# Fitting a nanobody to a Catenulispora ABM domain

The target is an ABM domain-containing protein from Catenulispora: MSILSHARFTASEGQTESFERIIAELAARAIAEPGTLMYRFFRGTPGTYAVIEQYADAEAAQAHQAANADLLAQIDGCTKEVSITLHGPVGPEIREWAQQAPNVTLFEEPI

The starting binder is this nanobody: EVQLVESGGGVVQPGGSLRLSCVASRITVSKYAWAWYRQTPGNQRDWLATIMTDGSTKYADSVKGRFTVSRDNAKNTVYLQMNSLRPEDTALYYCRDVQWGYWGQGTLVTVSS

The two are predicted to dock like this:
Amino acid sequence: MSILSHARFTASEGQTESFERIIAELAARAIAEPGTLMYRFFRGTPGTYAVIEQYADAEAAQAHQAANADLLAQIDGCTKEVSITLHGPVGPEIREWAQQAPNVTLFEEPI
Amino acid sequence: EVQLVESGGGVVQPGGSLRLSCVASRITVSKYAWAWYRQTPGNQRDWLATIMTDGSTKYADSVKGRFTVSRDNAKNTVYLQMNSLRPEDTALYYCRDVQWGYWGQGTLVTVSS
Repeated sequence: MSILSHARFTASEGQTESFERIIAELAARAIAEPGTLMYRFFRGTPGTYAVIEQYADAEAAQAHQAANADLLAQIDGCTKEVSITLHGPVGPEIREWAQQAPNVTLFEEPI
Repeated sequence: EVQLVESGGGVVQPGGSLRLSCVASRITVSKYAWAWYRQTPGNQRDWLATIMTDGSTKYADSVKGRFTVSRDNAKNTVYLQMNSLRPEDTALYYCRDVQWGYWGQGTLVTVSS
């Protein structure tokens, strides 16, 4: 079963140019990853963004994080707020993390 | 549950050096990428450096050539060696794992003449 992720970002004040440059590179890398089935950014109201992600499984989701740690760390440095909603069978490591993270909501069971 | 404890901050003169440590508990340092950030009052935190799981490193232009990120897997610890310190390096410094994004309380570095 695949994993679906929706993250919403508010970029730090004065950091939207940097944020957009970094996410452009991140999106280009992500579409070449075998386990990353979809990875698309959208612009909302000024300074806000969303990404829709689909991974083949929990291992693929974690592999995406590892492969792009350099860019993800940089995004973190220009992000004021982020919220994440995860869907699907994320496995024990992601589940434990999600339970401790107040900005993360988890829905594991499909209907 | 996961704990990150930064230490090694202090007061140093311009041109001086400090080595910051980040001791991790309940998370394995060798398994993930790690990043250092700094923050001044009233401002957002700035990314400084990342060490990848394969040991490769990346640096912000403002610190490249002066700061070095490293790790000691046996001690479950990440380091930031800071050389040629400047007054503008004065900040609260944090480490963070890139996978899960846990924060510690930070360690204060003050560079003053």

The nanobody sits across a target helix. Its framework residues Tyr37 and Trp47 rest on target Ala73, while Arg45 and Arg96 form salt bridges with target Asp76, and Lys58 with target Asp70. In its CDR3 loop, Val98 meets target Ala69, and Trp100 reaches target Trp97 on another helix. Numbering is sequential along each chain and follows no antibody scheme.

All structures and binding outcomes here come from computation, and none has been measured. Each candidate is built on the running best and compared with it.

## Candidate 1: Y102N

Tyr102 in CDR3 only grazes target Trp97 and Gln100. What happens with a smaller, polar asparagine?

Prediction: Modelled affinity is much lower, and the starting design stays. The candidate has no reliable pose, which tyrosine's faint contacts do not explain.

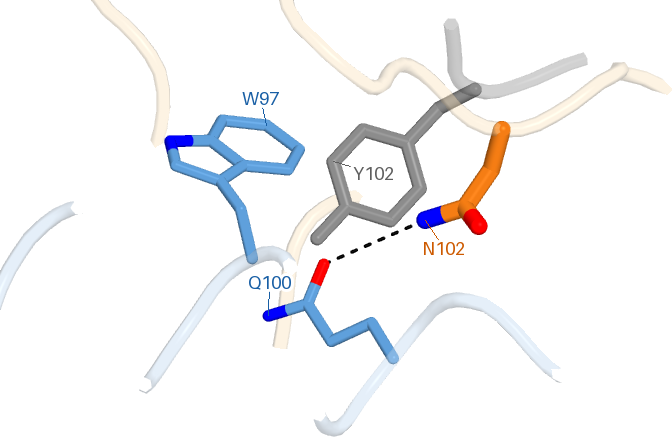
Y102N beside target Trp97 and Gln100, with the old side chain gray, the new one orange and target residues blue. In every panel, a dashed line is a polar contact in that particular model; the text follows the consensus of the predictions, so the two can differ.

## Candidate 2: V98G

The binder's Val98 rests against target Ala69. What does removing its side chain do?

Prediction: Expected affinity is lower, so valine stays. No clear pose emerges, perhaps because glycine leaves a gap and loosens the loop.

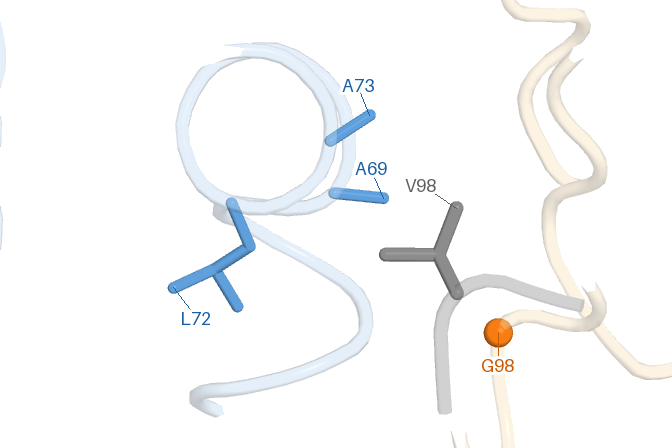
V98G laid onto the earlier pose, near target Ala69, Leu72 and Ala73.

## Candidate 3: T28I+Y32R

In CDR1, Thr28 makes no lasting contact and Tyr32 brushes target Glu93. How do isoleucine and arginine compare?

Prediction: Computed affinity is higher, making this the running best. The pose shifts, and Arg32 lies against target Trp97 and hydrogen-bonds to target Gln100. The binder's Val98 gains packing with target Leu72, while its Gln99 loosens from target Gln65. Ile28 still makes no lasting contact, but neither edit is tested alone.

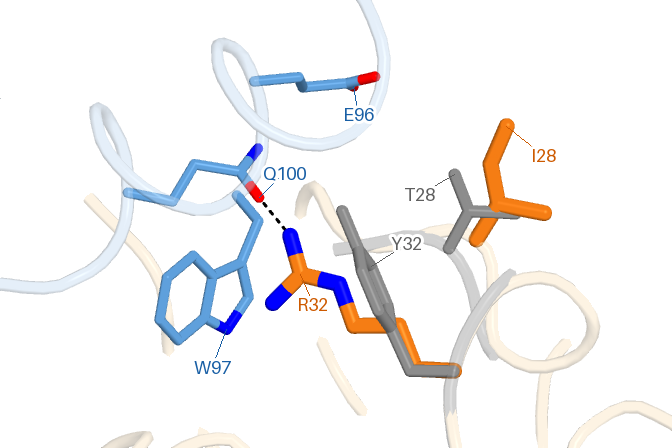
T28I+Y32R with target Glu96, Trp97 and Gln100, the old binder laid onto the new pose.

## Candidate 4: A33V+Q99L

Ala33 in CDR1 skims target Ala69, and Gln99 in CDR3 skims target Gln65, Asp76 and Trp97. What if both become more hydrophobic?

Prediction: The pair has much lower predicted affinity and is dropped. No dependable pose forms, and either edit could be responsible.

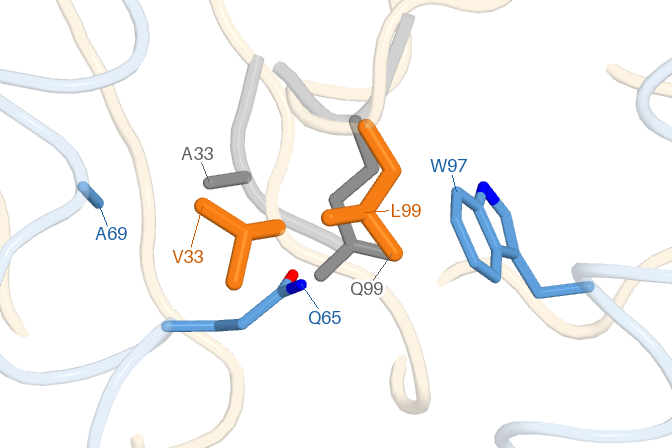
A33V+Q99L near target Gln65, Ala69 and Trp97.

## Candidate 5: Q99Y

The binder's Gln99 lightly touches target Gln65, Asp76 and Trp97. How does an aromatic ring fare there?

Prediction: Modelled affinity is lower, and glutamine remains. Tyr99 packs against target Gln65 and Trp97, with a backbone hydrogen bond to the latter, but the binder's Thr50 loses its packing against target Ala73. The bulky ring may disturb the fit elsewhere.

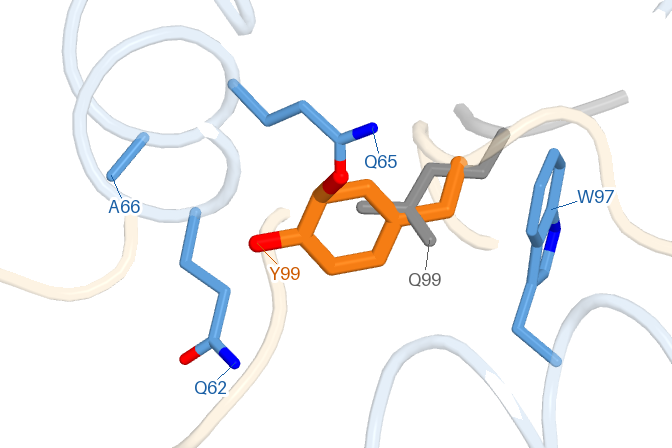
Q99Y among target Gln62, Gln65, Ala66 and Trp97.

## Candidate 6: R32L

The binder's Arg32 lies against target Trp97 and hydrogen-bonds to target Gln100. What does leucine do here?

Prediction: Arginine stays, since leucine gives much lower computed affinity and no settled pose. The site may prefer a side chain with a flat, polar end.

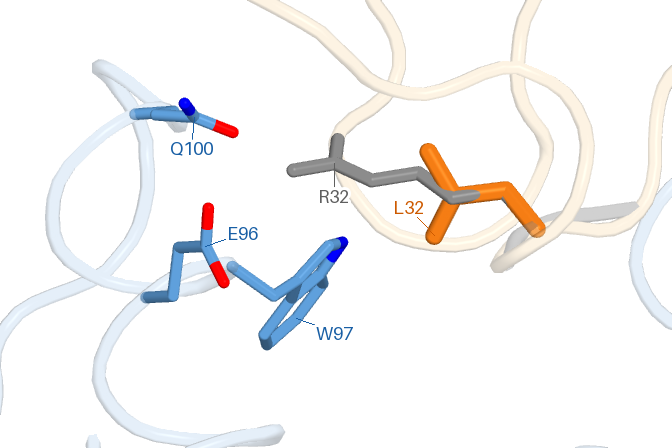
R32L laid onto the earlier pose, beside target Glu96, Trp97 and Gln100.

## Candidate 7: A33W

The binder's Ala33 just reaches target Ala69. What follows from putting tryptophan there?

Prediction: Expected affinity is much lower, so alanine is kept. The pose is uncertain, plausibly because the large ring lacks room.

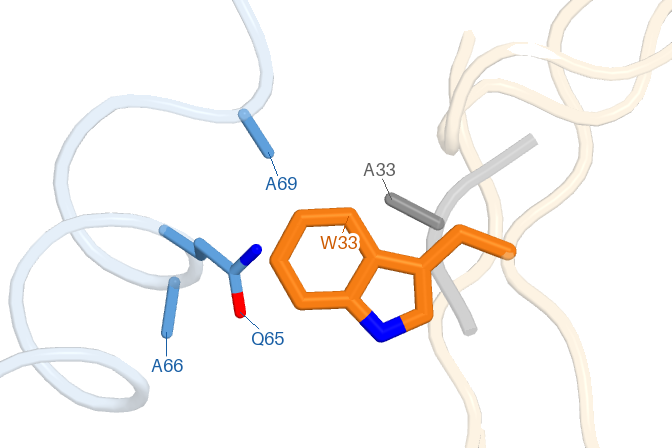
A33W near target Gln65, Ala66 and Ala69.

## Candidate 8: V98L

The binder's Val98 now nestles among target Ala69, Leu72 and Ala73. How does a slightly longer side chain compare?

Prediction: Leucine is discarded, with much lower modelled affinity and no reliable pose. Compact valine probably fits this helical patch too closely to allow extra length.

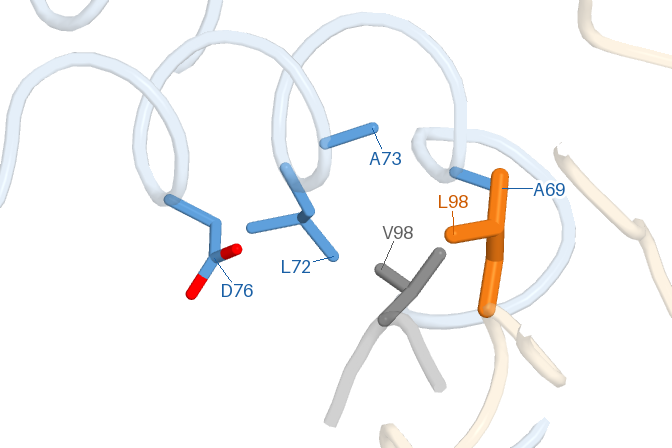
V98L facing target Ala69, Leu72, Ala73 and Asp76.

## Candidate 9: K58R+Y102Q

Lys58 in CDR2 pairs with target Asp70, close to the like charge of target Arg29. The binder's Tyr102 now rests on target Pro102. What do arginine and glutamine bring?

Prediction: Computed affinity is much lower, and neither edit is kept. With no clear pose, this candidate alone cannot show which edit matters.

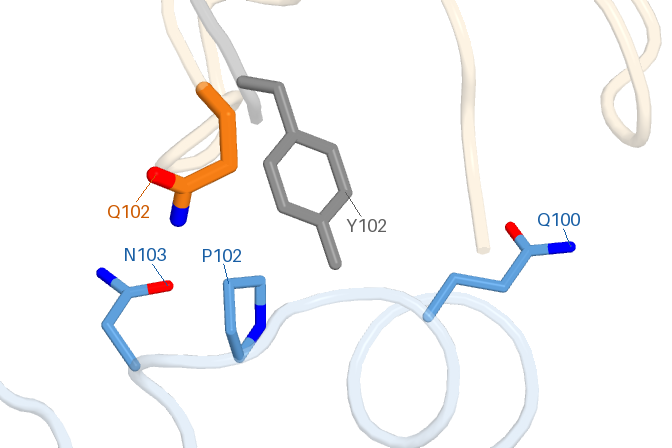
Y102Q laid onto the earlier pose, near target Gln100, Pro102 and Asn103.

## Candidate 10: K58R

The binder's Lys58 forms a salt bridge with target Asp70. What does arginine do on its own?

Prediction: Expected affinity is about the same, so lysine stays. Arg58 preserves the packing and salt bridge, suggesting either positive side chain serves. The previous loss therefore probably comes from Y102Q or the combination.

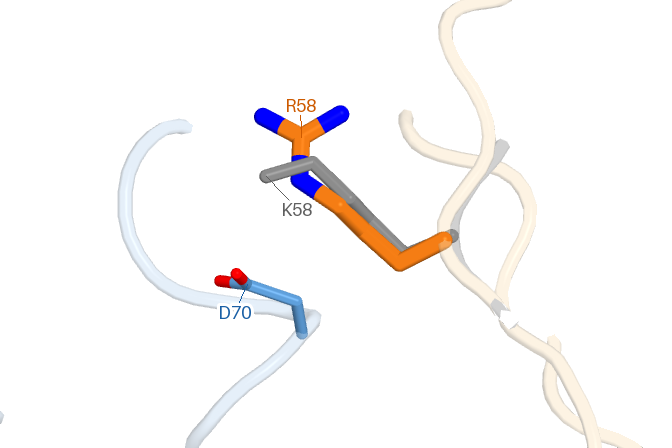
K58R beside target Asp70.

## Candidate 11: K31H+W100K

Lys31 in CDR1 grazes target Glu93, while Trp100 in CDR3 presses against target Ile84 and Trp97. How do histidine and lysine fare?

Prediction: Both are dropped, as modelled affinity is much lower. No dependable pose appears. Placing a charge on a hydrophobic patch could be costly, although the edits are not separated.

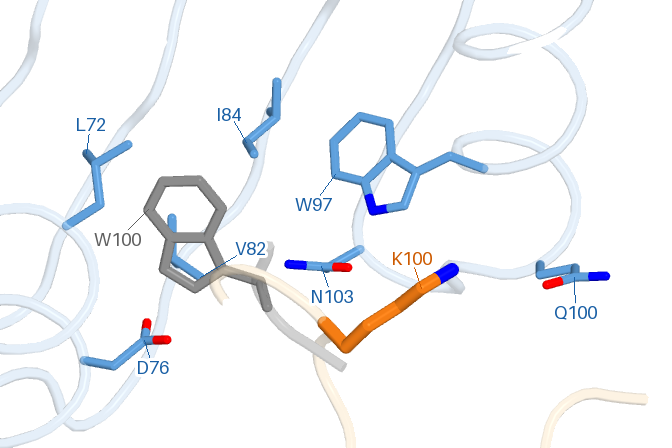
W100K among target residues including Leu72, Val82, Ile84 and Trp97.

## Candidate 12: Q99P+Y102N

In CDR3, Gln99 brushes target Gln65, Asp76 and Trp97, and Tyr102 rests on target Pro102. What do proline and asparagine do together?

Prediction: With higher computed affinity, the pair becomes the running best. Pro99 fits against target Gln65, Leu72 and Trp97, with a backbone hydrogen bond to that tryptophan. Asn102 hydrogen-bonds to the backbone of target Gln100. Proline may stiffen the loop in a useful shape. Y102N alone hurt the starting design, so its effect seems to depend on its surroundings.

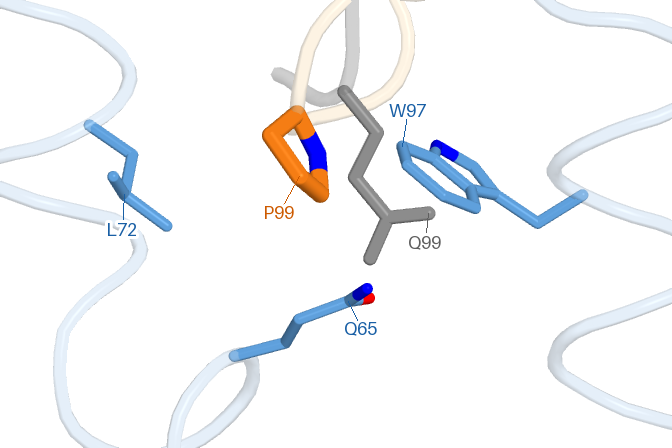
Q99P beside target Gln65, Leu72 and Trp97.

## Candidate 13: R32H+S56T

The binder's Arg32 lies against target Trp97, and Ser56 in CDR2 has no lasting contact. What changes with histidine and threonine?

Prediction: Modelled affinity is essentially unchanged, and the running best stands. His32 only skims target Trp97, and the binder's Asn102 loses its hydrogen bond. The contacts do not explain why this is tolerated.

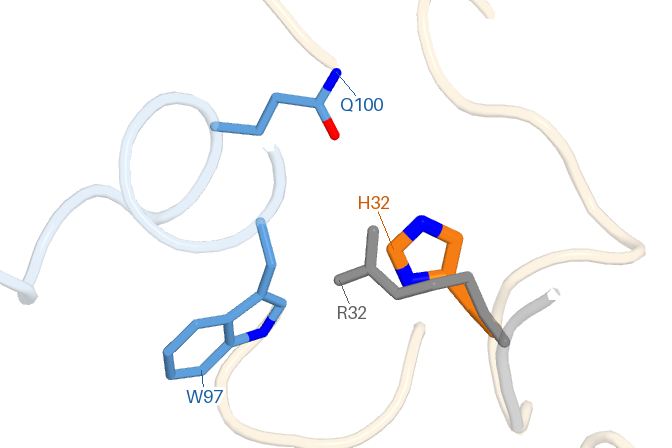
R32H near target Trp97 and Gln100.

## Candidate 14: P99N

The binder's Pro99 sits against target Gln65, Leu72 and Trp97. How does asparagine compare?

Prediction: Proline stays, because expected affinity is much lower without it. The pose becomes uncertain, consistent with proline's ring both shaping the loop and supplying compact packing.

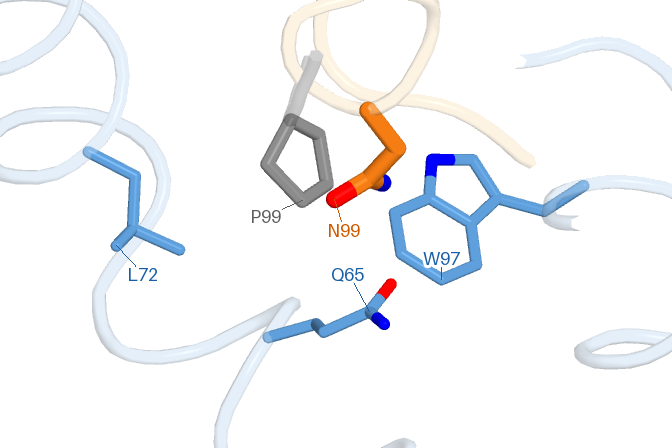
P99N laid onto the earlier pose, near target Gln65, Leu72 and Trp97.

## Candidate 15: R26Y

Arg26 in CDR1 just reaches target Glu96 and Gln100. What happens with tyrosine?

Prediction: Computed affinity is higher, and the edit joins the running best. Tyr26 makes a backbone hydrogen bond to target Gln100, so the ring may help indirectly by positioning the loop.

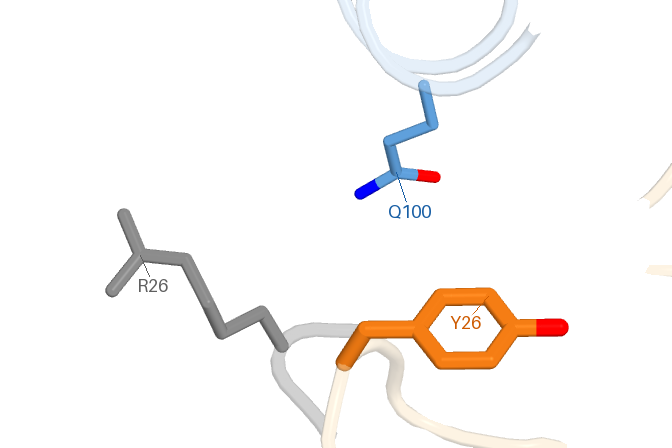
R26Y beside target Gln100.

## Candidate 16: V98A

The binder's Val98 contacts target Ala69, Leu72 and Ala73. What does trimming it to alanine do?

Prediction: Trimming gives much lower modelled affinity, so valine remains. Ala98 only brushes the two target alanines, and the binder's Arg32 loses its hydrogen bond to target Gln100. A methyl group seems too small for this space.

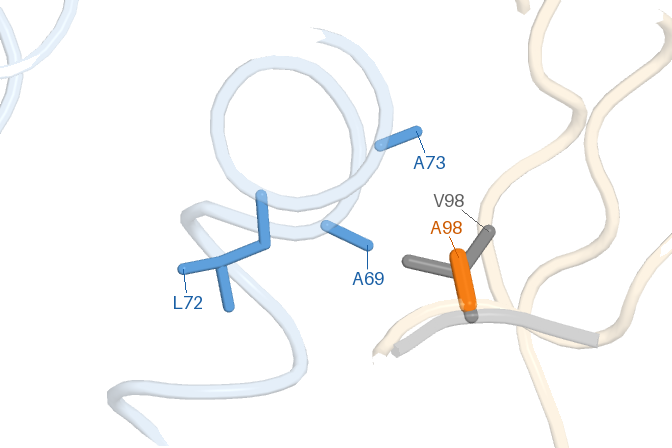
V98A facing target Ala69, Leu72 and Ala73.

## Candidate 17: T53I

Thr53 in CDR2 lightly touches target Ala66. How does nonpolar isoleucine fare?

Prediction: Expected affinity is higher, and this becomes the running best. Ile53 makes the same faint contact, which leaves the gain unexplained.

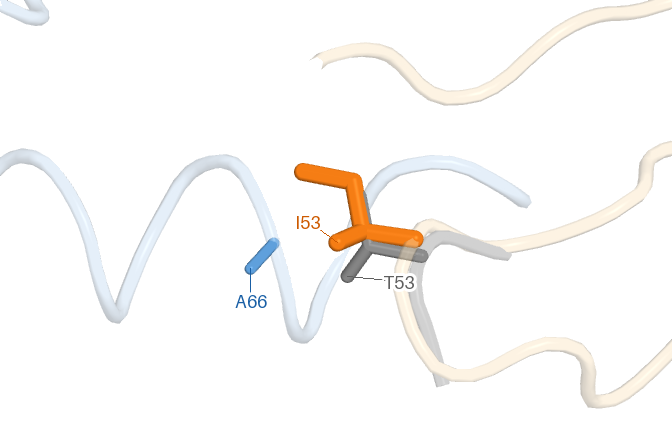
T53I near target Ala66.

## Candidate 18: R32S+R96S

The binder's Arg32 engages target Trp97 and Gln100, and Arg96 in CDR3 forms a salt bridge with target Asp76. What if both become serine?

Prediction: Computed affinity is much lower, so the arginines stay. Neither serine holds a target contact, though the binder's Val98 gains packing with target Leu72. Serine is probably too short, but the loss cannot be divided between the edits.

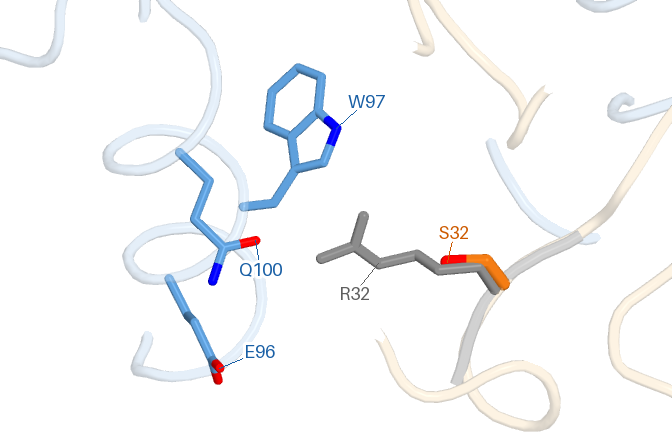
R32S near target Glu96, Trp97 and Gln100.

## Candidate 19: Y26H+V98H

The binder's Tyr26 has a backbone hydrogen bond to target Gln100, and its Val98 rests on target Ala69 and Ala73. What does histidine do at both positions?

Prediction: The pair is dropped, with much lower modelled affinity. His26 makes no lasting contact, and His98 packs against target Trp97 instead. The binder also loses Lys31's salt bridge to target Glu96, Arg32's hydrogen bond to target Gln100 and Pro99's packing with target Leu72. Either edit may be displacing the loops.

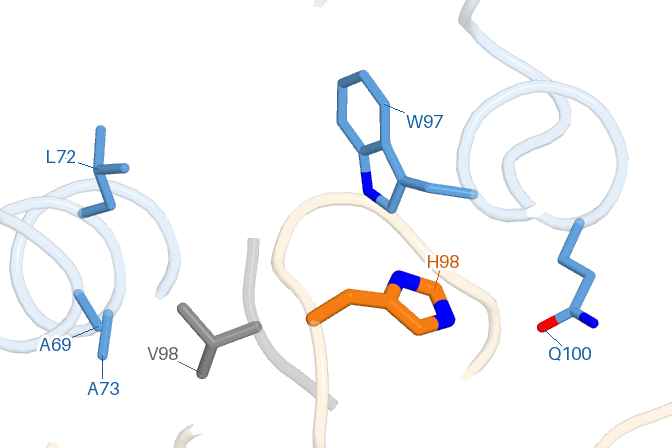
V98H with target Ala69, Leu72, Ala73, Trp97 and Gln100.

## What this target wants

The overall best is candidate 17, carrying R26Y+T28I+Y32R+T53I+Q99P+Y102N. Its predicted affinity is much higher than the starting design's, and its interface is modelled with confidence.

Its sequence is: EVQLVESGGGVVQPGGSLRLSCVASYIIVSKRAWAWYRQTPGNQRDWLATIMIDGSTKYADSVKGRFTVSRDNAKNTVYLQMNSLRPEDTALYYCRDVPWGNWGQGTLVTVSS

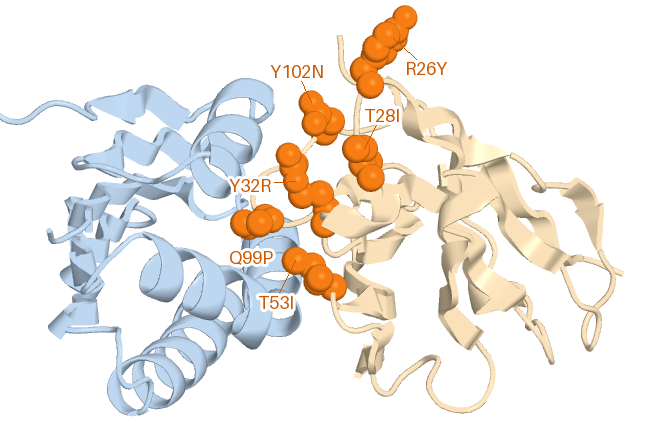
The final complex, with the target pale blue, the binder pale orange and side chains that differ from the start as orange spheres.

The predictions favor a binder that covers the target helix around Ala69 and Ala73 with its own Tyr37, Trp47, Met52 and Val98. Positive side chains meet that helix's acids: lysine or arginine at binder position 58 for target Asp70, and Arg96 for target Asp76.

They also favor surrounding target Trp97 with a compact Pro99, an aromatic Trp100 that extends to target Phe9, Val82 and Ile84, and arginine, or possibly histidine, at binder position 32. At the binder's edges, tyrosine is preferred at 26 and isoleucine at 53.

The predictions argue against glycine, alanine or leucine at binder position 98, tryptophan at 33, leucine at 32, and tyrosine or asparagine at 99. Replacing the binder's Arg96 or Trp100 looks risky, though that evidence comes only from paired edits. Asn102 is favored only in designs that also carry Pro99.